A phenylalanine near the end of a greasy helix marks the binding site on this target, a STAS/SEC14 domain-containing protein from candidate-phyla bacteria. The binder is a three-helix miniprotein of 69 residues. Every structure here, and every gain, loss or tie, is a computed estimate rather than a measurement.

Target: MPGSSVITYKGKRIVFNDFADATTEEIIATIKQAEELIRTQPPESVYIITDTSGNSMYNKEVAAAFKEFVAGNKPYVKMSVVIGLDRIKKVLYDAVILFSKRKNLITMNTLEEAKEFLAKQP

Starting binder: QSLSAEERERRRLRRIYRRQRRRLRREVRRSPGMSPEEIRDAFEMLRDLYEAFRAGDESAEYYAFLFAR

The predicted pose of the binder on its target:
């Protein structure tokens, strides 16, 4: 079920953004939920997992909303993990991370790996 | 004596692009279900990302979320 929620794992508060197989309407609604959970926190304090798996509907509306969403979250993020990427998307995502020199965004294969990684962060 | 900051950045971006392009070739070989069009689109997308960063497009880092099937 698409949506944004808070999970607590080994004492770590994590905002989990589930975009898996989301429709345009579900993407927009999830973005609104996520903004509330992320942009109300202190700067550079938020741990995030974003699940991009499956077939999501994309169009110009979704693309614009997602771009603004990511840009607006940036000041609040302490560490962000993206999961659900296939092999090809992972190469593209890693390229963006490397080009941008962003050190607080990484990709992982599974939700469990992402949760364990974030649990070990300061 | 040393390269300018701009030239160092251009060399850095090109090095990353070449590395990720080689990686993309490997992953395509491991993905036998990809059509020729899908393969072409993946390489074009990587090149488009590289060109955007090289041009200083401030929004380029946010395009990664636009990769849908």
């Amino acid at each position: 079920m698409p949506g944004s929620s808070v999970i607590t794992y080994k004492g770590k508060r994590i905002v989990f953004n589930d975009f898996a197989d989301a429709t345009t309407e579900e993407i927009i609604a999830t973005i609104k939920q996520a903004e509330e959970l992320i942009r109300t926190q202190p700067p550079e304090s938020v741990y995030i997992i974003t699940d991009t798996s499956g077939n999501s509907m994309y169009n110009k509306e979704v693309a614009a909303a997602f771009k603004e969403f990511v840009a607006g979250n940036k000041p609040y993020v302490k560490m962000s993990v993206v999961i659900g990427l296939d092999r090809i998307k992972k190469v593209l995502y890693d390229a963006v991370i490397l080009f941008s020199k962003r050190k607080n965004l990484i990709t992982m294969n599974t939700l469990e790996e992402a949760k364990e990684f974030l649990a070990k962060q300061p | 004596q040393s390269l300018s900051a701009e030239e160092r950045e251009r060399r850095r971006l090109r090095r990353i692009y070449r590395r990720q392009r080689r990686r993309l070739r490997r992953e395509v070989r491991r993905s036998p279900g990809m059509s020729p069009e899908e393969i072409r689109d993946a390489f074009e997308m990587l090149r488009d990302l590289y060109e955007a960063f090289r041009a200083g497009d401030e929004s380029a880092e946010y395009y990664a979320f636009l990769f849908a099937r």

That phenylalanine, the target's Phe99, is surrounded by binder Leu13, Ile16, Tyr17, Tyr50 and Phe53. Each candidate is built on the best design so far, called the template, and compared with it.

When introduced into this binder, Ala68 to Asn has no clear effect on predicted binding. In the binder's tail, alanine rests on target Tyr58, whereas asparagine only grazes Lys89. The lost contact seems to matter little, and alanine stays.

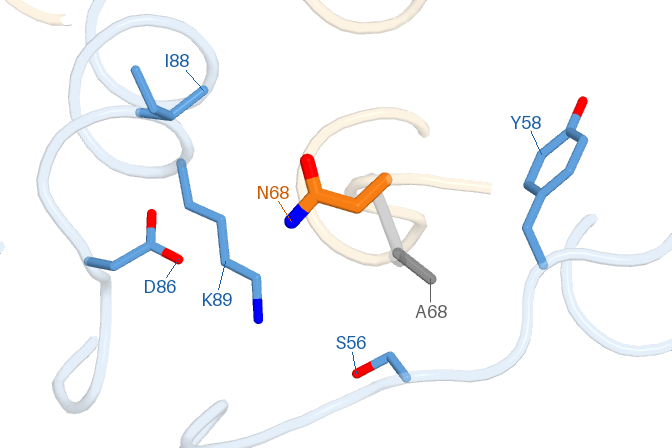
Ala68 to Asn near target Tyr58 and Lys89, with the old side chain gray, the new one orange and target residues blue. Each close-up shows one of several predicted models, with close polar atoms joined by dashes; the text follows the consensus of the predictions, so the two can differ.

If Ser59 to Asp is applied, binding is expected to go up. This loop serine hydrogen-bonds to target Lys67. Aspartate instead lies against Ala71 and takes over the salt bridge to Lys74 from binder Glu61. A carboxylate plausibly suits this lysine-bearing helix, and the candidate becomes the template.

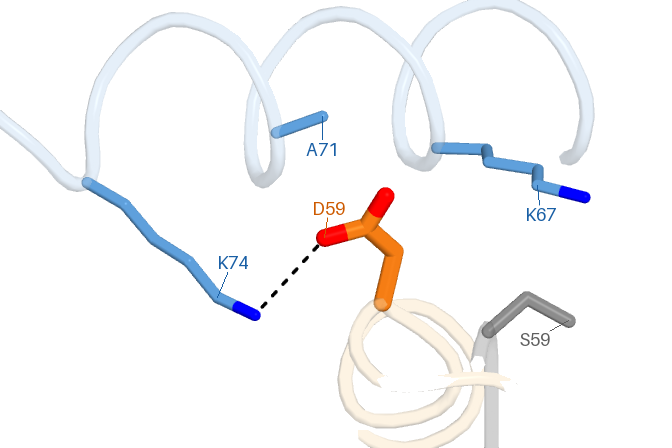
Ser59 to Asp, with target Lys67, Ala71 and Lys74.

According to the model, Leu13 to Met leaves binding essentially unaffected. Both side chains reach from the first helix to target Phe99, and either hydrophobic shape appears to serve. Leucine is kept.

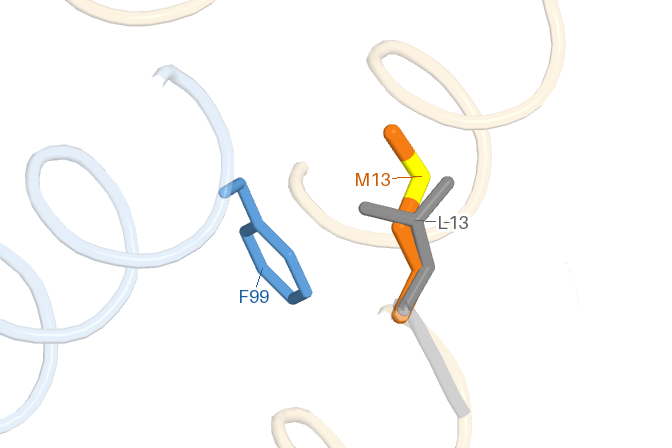
Leu13 to Met beside target Phe99.

With Ile16 changed to Thr, the predicted interaction is about the same. Threonine, also branched but smaller and more polar, preserves the first helix's contact with target Leu98 and Phe99. The template is unchanged.

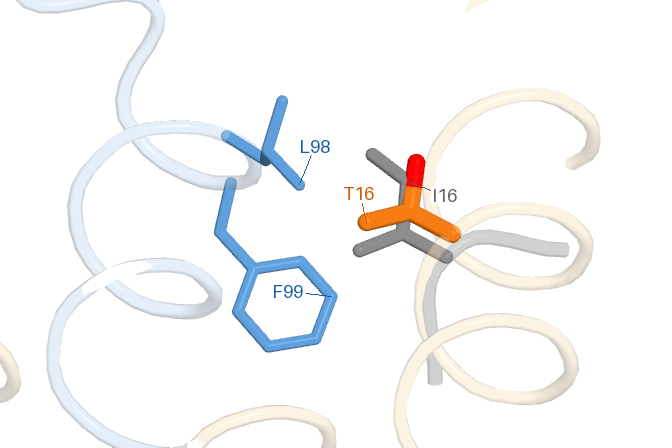
Ile16 to Thr, with target Leu98 and Phe99.

Should the binder carry Arg23 to Trp, its computed affinity holds steady. Arginine, in the first helix, touches target Val91 and pairs with Asp94. Tryptophan gives up the salt bridge but spreads over Lys90, Val91 and Asp94, perhaps an even trade. Arginine remains.

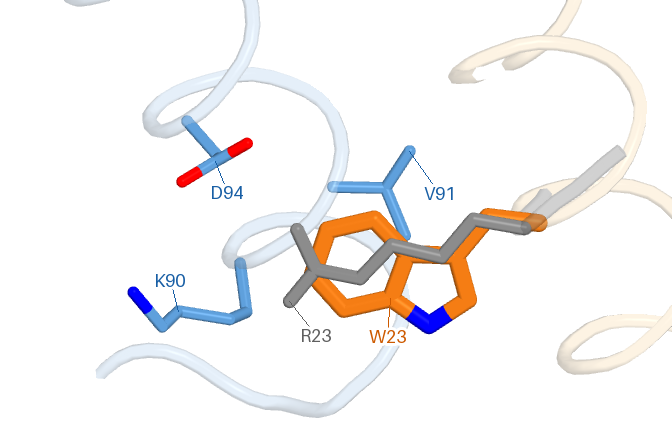
Arg23 to Trp, with target Lys90, Val91 and Asp94.

Relative to the template, Met45 to Val together with Leu66 to Gly makes a better predicted binder. In the second helix, valine keeps methionine's contact with target Leu92 and adds Tyr58. In the tail, leucine's packing against target Tyr58 and Ala63 gives way to a main-chain hydrogen bond between glycine and Asn59, possibly helped by glycine's flexibility. Target Lys74 also switches from binder Asp59 back to Glu61. Neither change can be credited alone, and both enter the template.

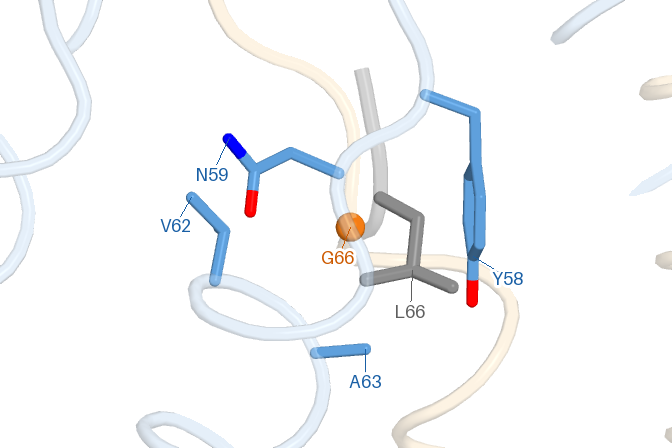
Leu66 to Gly, with target Tyr58, Asn59, Val62 and Ala63.

Introducing Arg69 to Asp impairs modelled binding. The terminal arginine lies against target Asp21 and makes a main-chain hydrogen bond with Ala22, while aspartate finds no lasting partner. Repulsion from Asp21 is a likely cause. Binder Asp41 and Tyr63 also lose hold of target Tyr58, and the change is dropped.

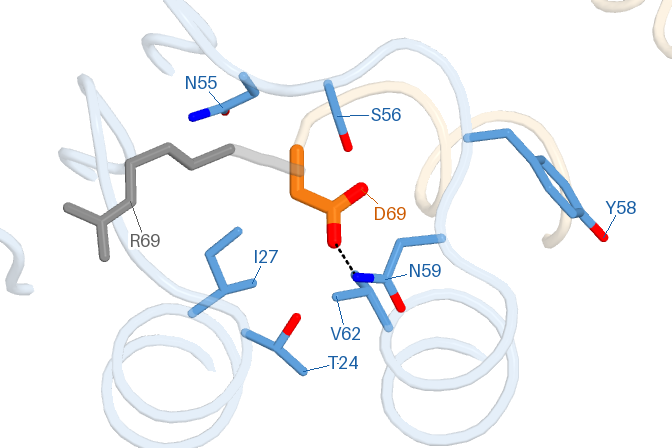
Arg69 to Asp near target Asn55, Ser56 and Tyr58, with the old binder overlaid on the new pose.

If Arg69 to Glu is applied, predicted binding goes down. Glutamate leaves target Asp21 and Ala22 and merely brushes Ser56, Met57 and Asn59. Its extra length over aspartate is no remedy, which suggests that negative charge is unwelcome here. Arginine is retained.

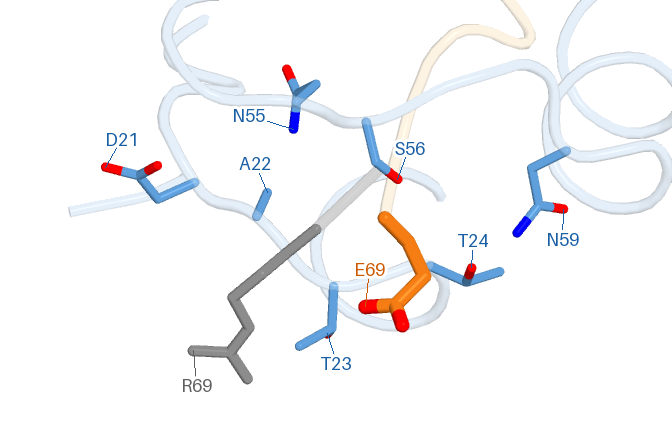
Arg69 to Glu, with target Asp21, Ala22, Ser56 and Asn59.

According to the model, Tyr62 to Asp greatly decreases binding. From the third helix, tyrosine covers target Phe66, Lys67, Val70, Ala71 and Lys74. Aspartate still touches Lys67 and gains a salt bridge to Lys74, but that apparently cannot replace the ring's broad cover. The template stands.

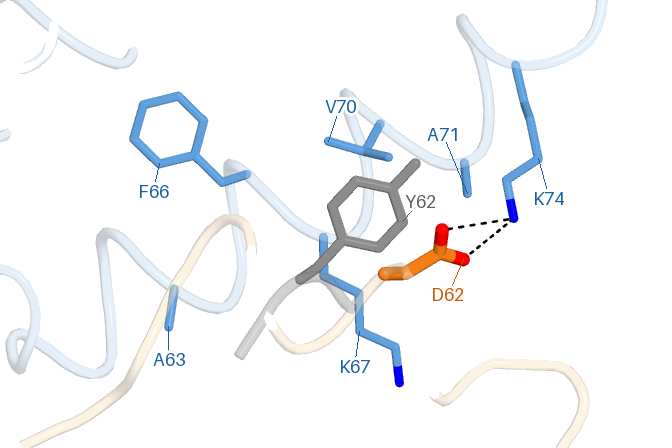
Tyr62 to Asp, with target Phe66, Lys67, Val70, Ala71 and Lys74.

In the candidate combining Leu46 to Tyr and Glu61 to Arg, the computed interaction is disfavoured. The new tyrosine, in the second helix, extends leucine's contact with target Leu92 to Ala95 and Phe99. In the third helix, arginine forfeits glutamate's salt bridges to target Lys74 and Arg102, touching Ser100 instead, and the binder shifts on the target. Charge reversal and added bulk could each contribute, and neither change is kept.

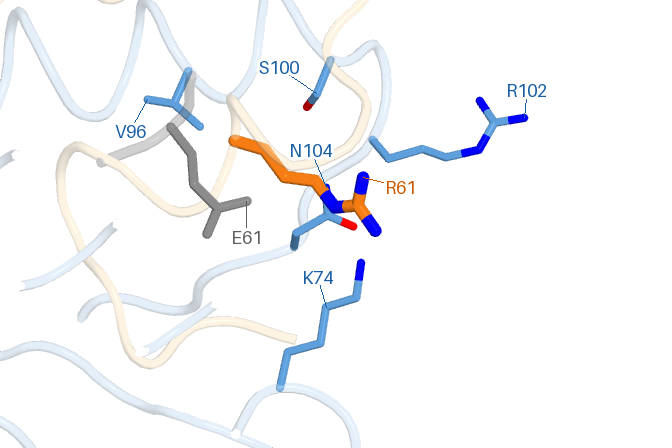
Glu61 to Arg, with target Lys74, Val96, Ser100 and Arg102.

Should the binder carry both Gln20 to Ser and Ala68 to Gln, its expected affinity falls. In the first helix, Gln20 hydrogen-bonds to the backbone of target Val91 and lies along Ala95 and Leu98, a patch that the short serine hardly reaches. In the current template, Ala68 makes main-chain hydrogen bonds to target Ser56 and Met57, which glutamine exchanges for contact with Tyr58. Either loss could be responsible, and both changes are set aside.

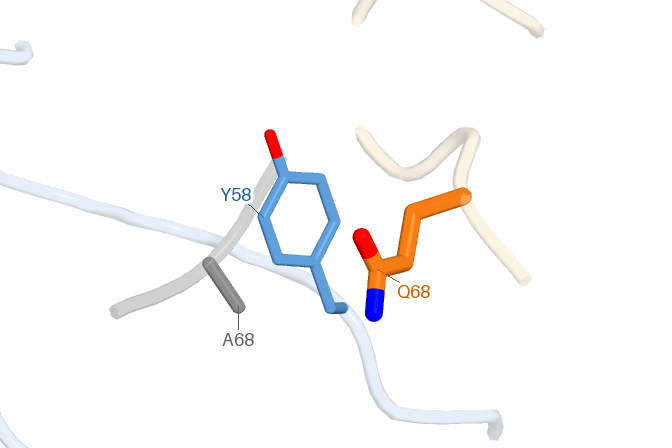
Ala68 to Gln beside target Tyr58, with the old binder overlaid on the new pose.

Against the template, Phe67 to Tyr makes a poorer predicted binder. This tail phenylalanine nestles among target Asn55, Ser56, Tyr58, Lys89 and Leu92, of which tyrosine retains only Lys89 and Leu92. The niche may have no room or partner for a hydroxyl, so phenylalanine stays.

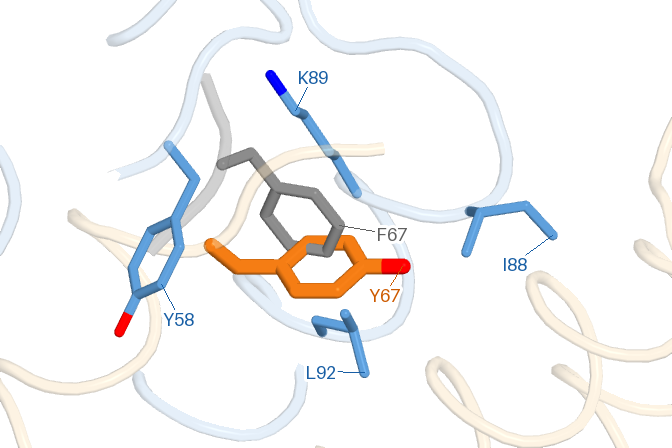
Phe67 to Tyr, with target Tyr58, Lys89 and Leu92 and the old binder overlaid on the new pose.

When introduced, Tyr62 to Met severely impairs predicted binding. Methionine reaches target Lys67 and Val70 but misses Phe66, Ala71 and Lys74. Taken with the aspartate result, this suggests that the surface needs a broad ring and that hydrophobicity alone is insufficient. Tyrosine remains.

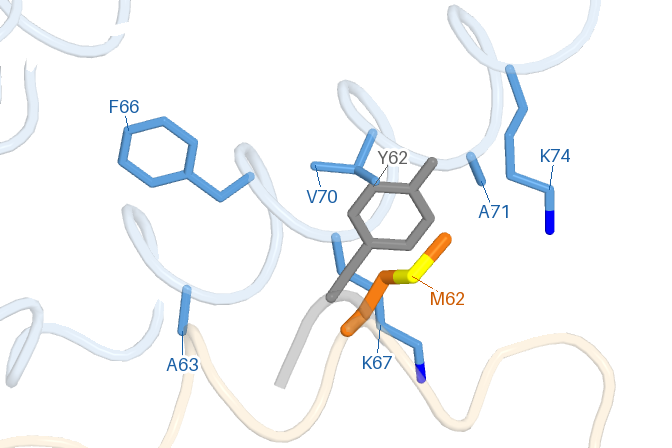
Tyr62 to Met, with target Phe66, Lys67, Val70, Ala71 and Lys74.

If Leu46 to Ile is applied, computed binding stays flat. Isoleucine keeps the contact with target Leu92 and adds Ala95, with no evident benefit. Either isomer seems to fit, and leucine is kept.

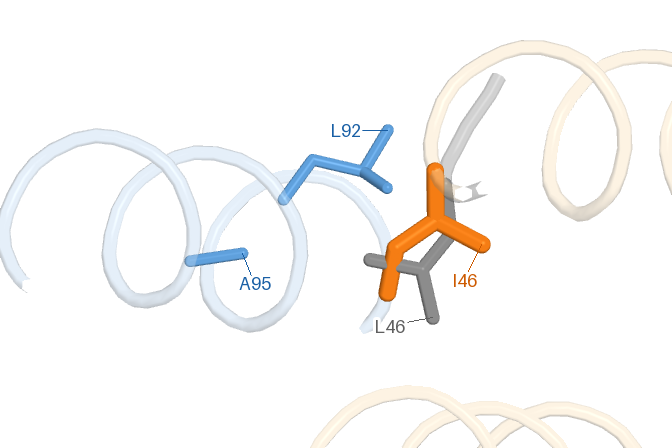
Leu46 to Ile, with target Leu92 and Ala95.

According to the model, Glu61 to Lys combined with Phe67 to Tyr sharply decreases binding. Lysine still touches target Arg102 but cannot keep glutamate's salt bridges to it or to Lys74. The tyrosine leaves its niche altogether for target Phe66. Because the fall exceeds that for Phe67 to Tyr alone, the charge reversal probably adds harm of its own. The template is unchanged.

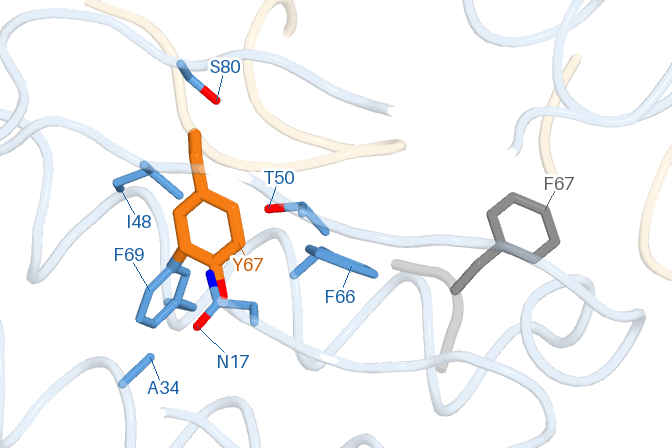
Phe67 to Tyr near target Ile48, Phe66 and Phe69, with the old binder overlaid on the new pose.

With Phe53 changed to Tyr, the predicted interaction is favoured. Both rings reach from the second helix to target Phe99 and Ser100, so the contacts do not explain the gain. This candidate becomes the template.

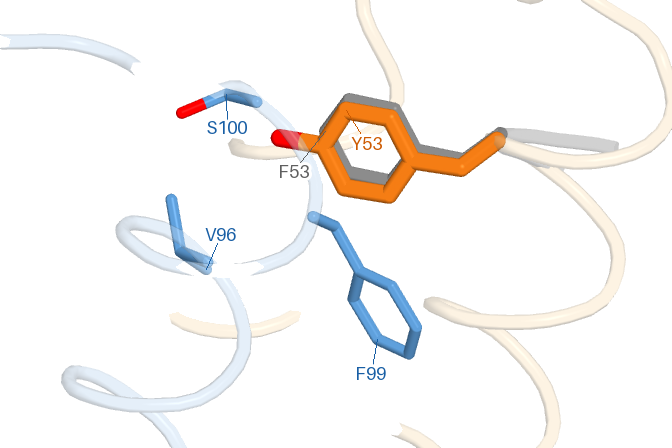
Phe53 to Tyr, with target Val96, Phe99 and Ser100.

The best design overall carries Met45 to Val, Phe53 to Tyr, Ser59 to Asp and Leu66 to Gly. It is predicted to bind far better than the starting binder, and its interface is modelled with confidence.

Final binder: QSLSAEERERRRLRRIYRRQRRRLRREVRRSPGMSPEEIRDAFEVLRDLYEAYRAGDEDAEYYAFGFAR

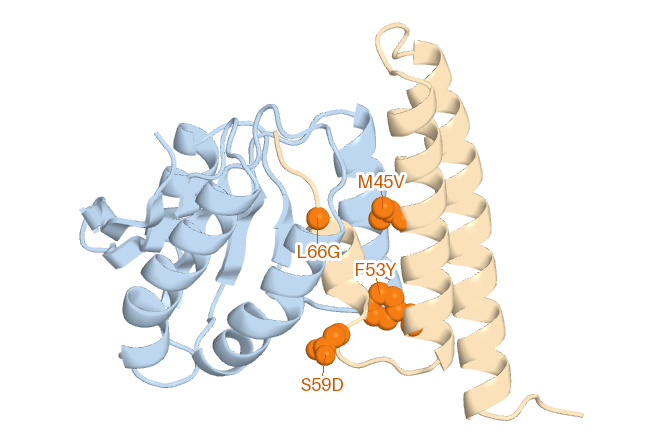
The final complex, with the target pale blue, the binder pale orange and side chains that differ from the start as orange spheres.

The predictions favour a binder that wraps the target's helix from Val91 to Phe99 in largely nonpolar side chains. Binder positions 13, 16 and 46 accept modest substitutions, 23 accepts tryptophan, and 53 does better with tyrosine than phenylalanine. Gln20, Val45 and Gly66 belong to the preferred design, although each was varied only alongside another change. Near target Lys67, Lys74 and Arg102, the predictions favour acidic residues at binder positions 59 and 61, with the broad ring of Tyr62 close by. In the tail, they favour Phe67 between target Tyr58 and Leu92, main-chain hydrogen bonds along the adjoining loop, and Arg69 beside target Asp21. They argue against replacing the ring at binder position 62 with aspartate or methionine, adding a hydroxyl at 67, placing an acidic side chain at 69 and, less certainly, placing a basic one at 61.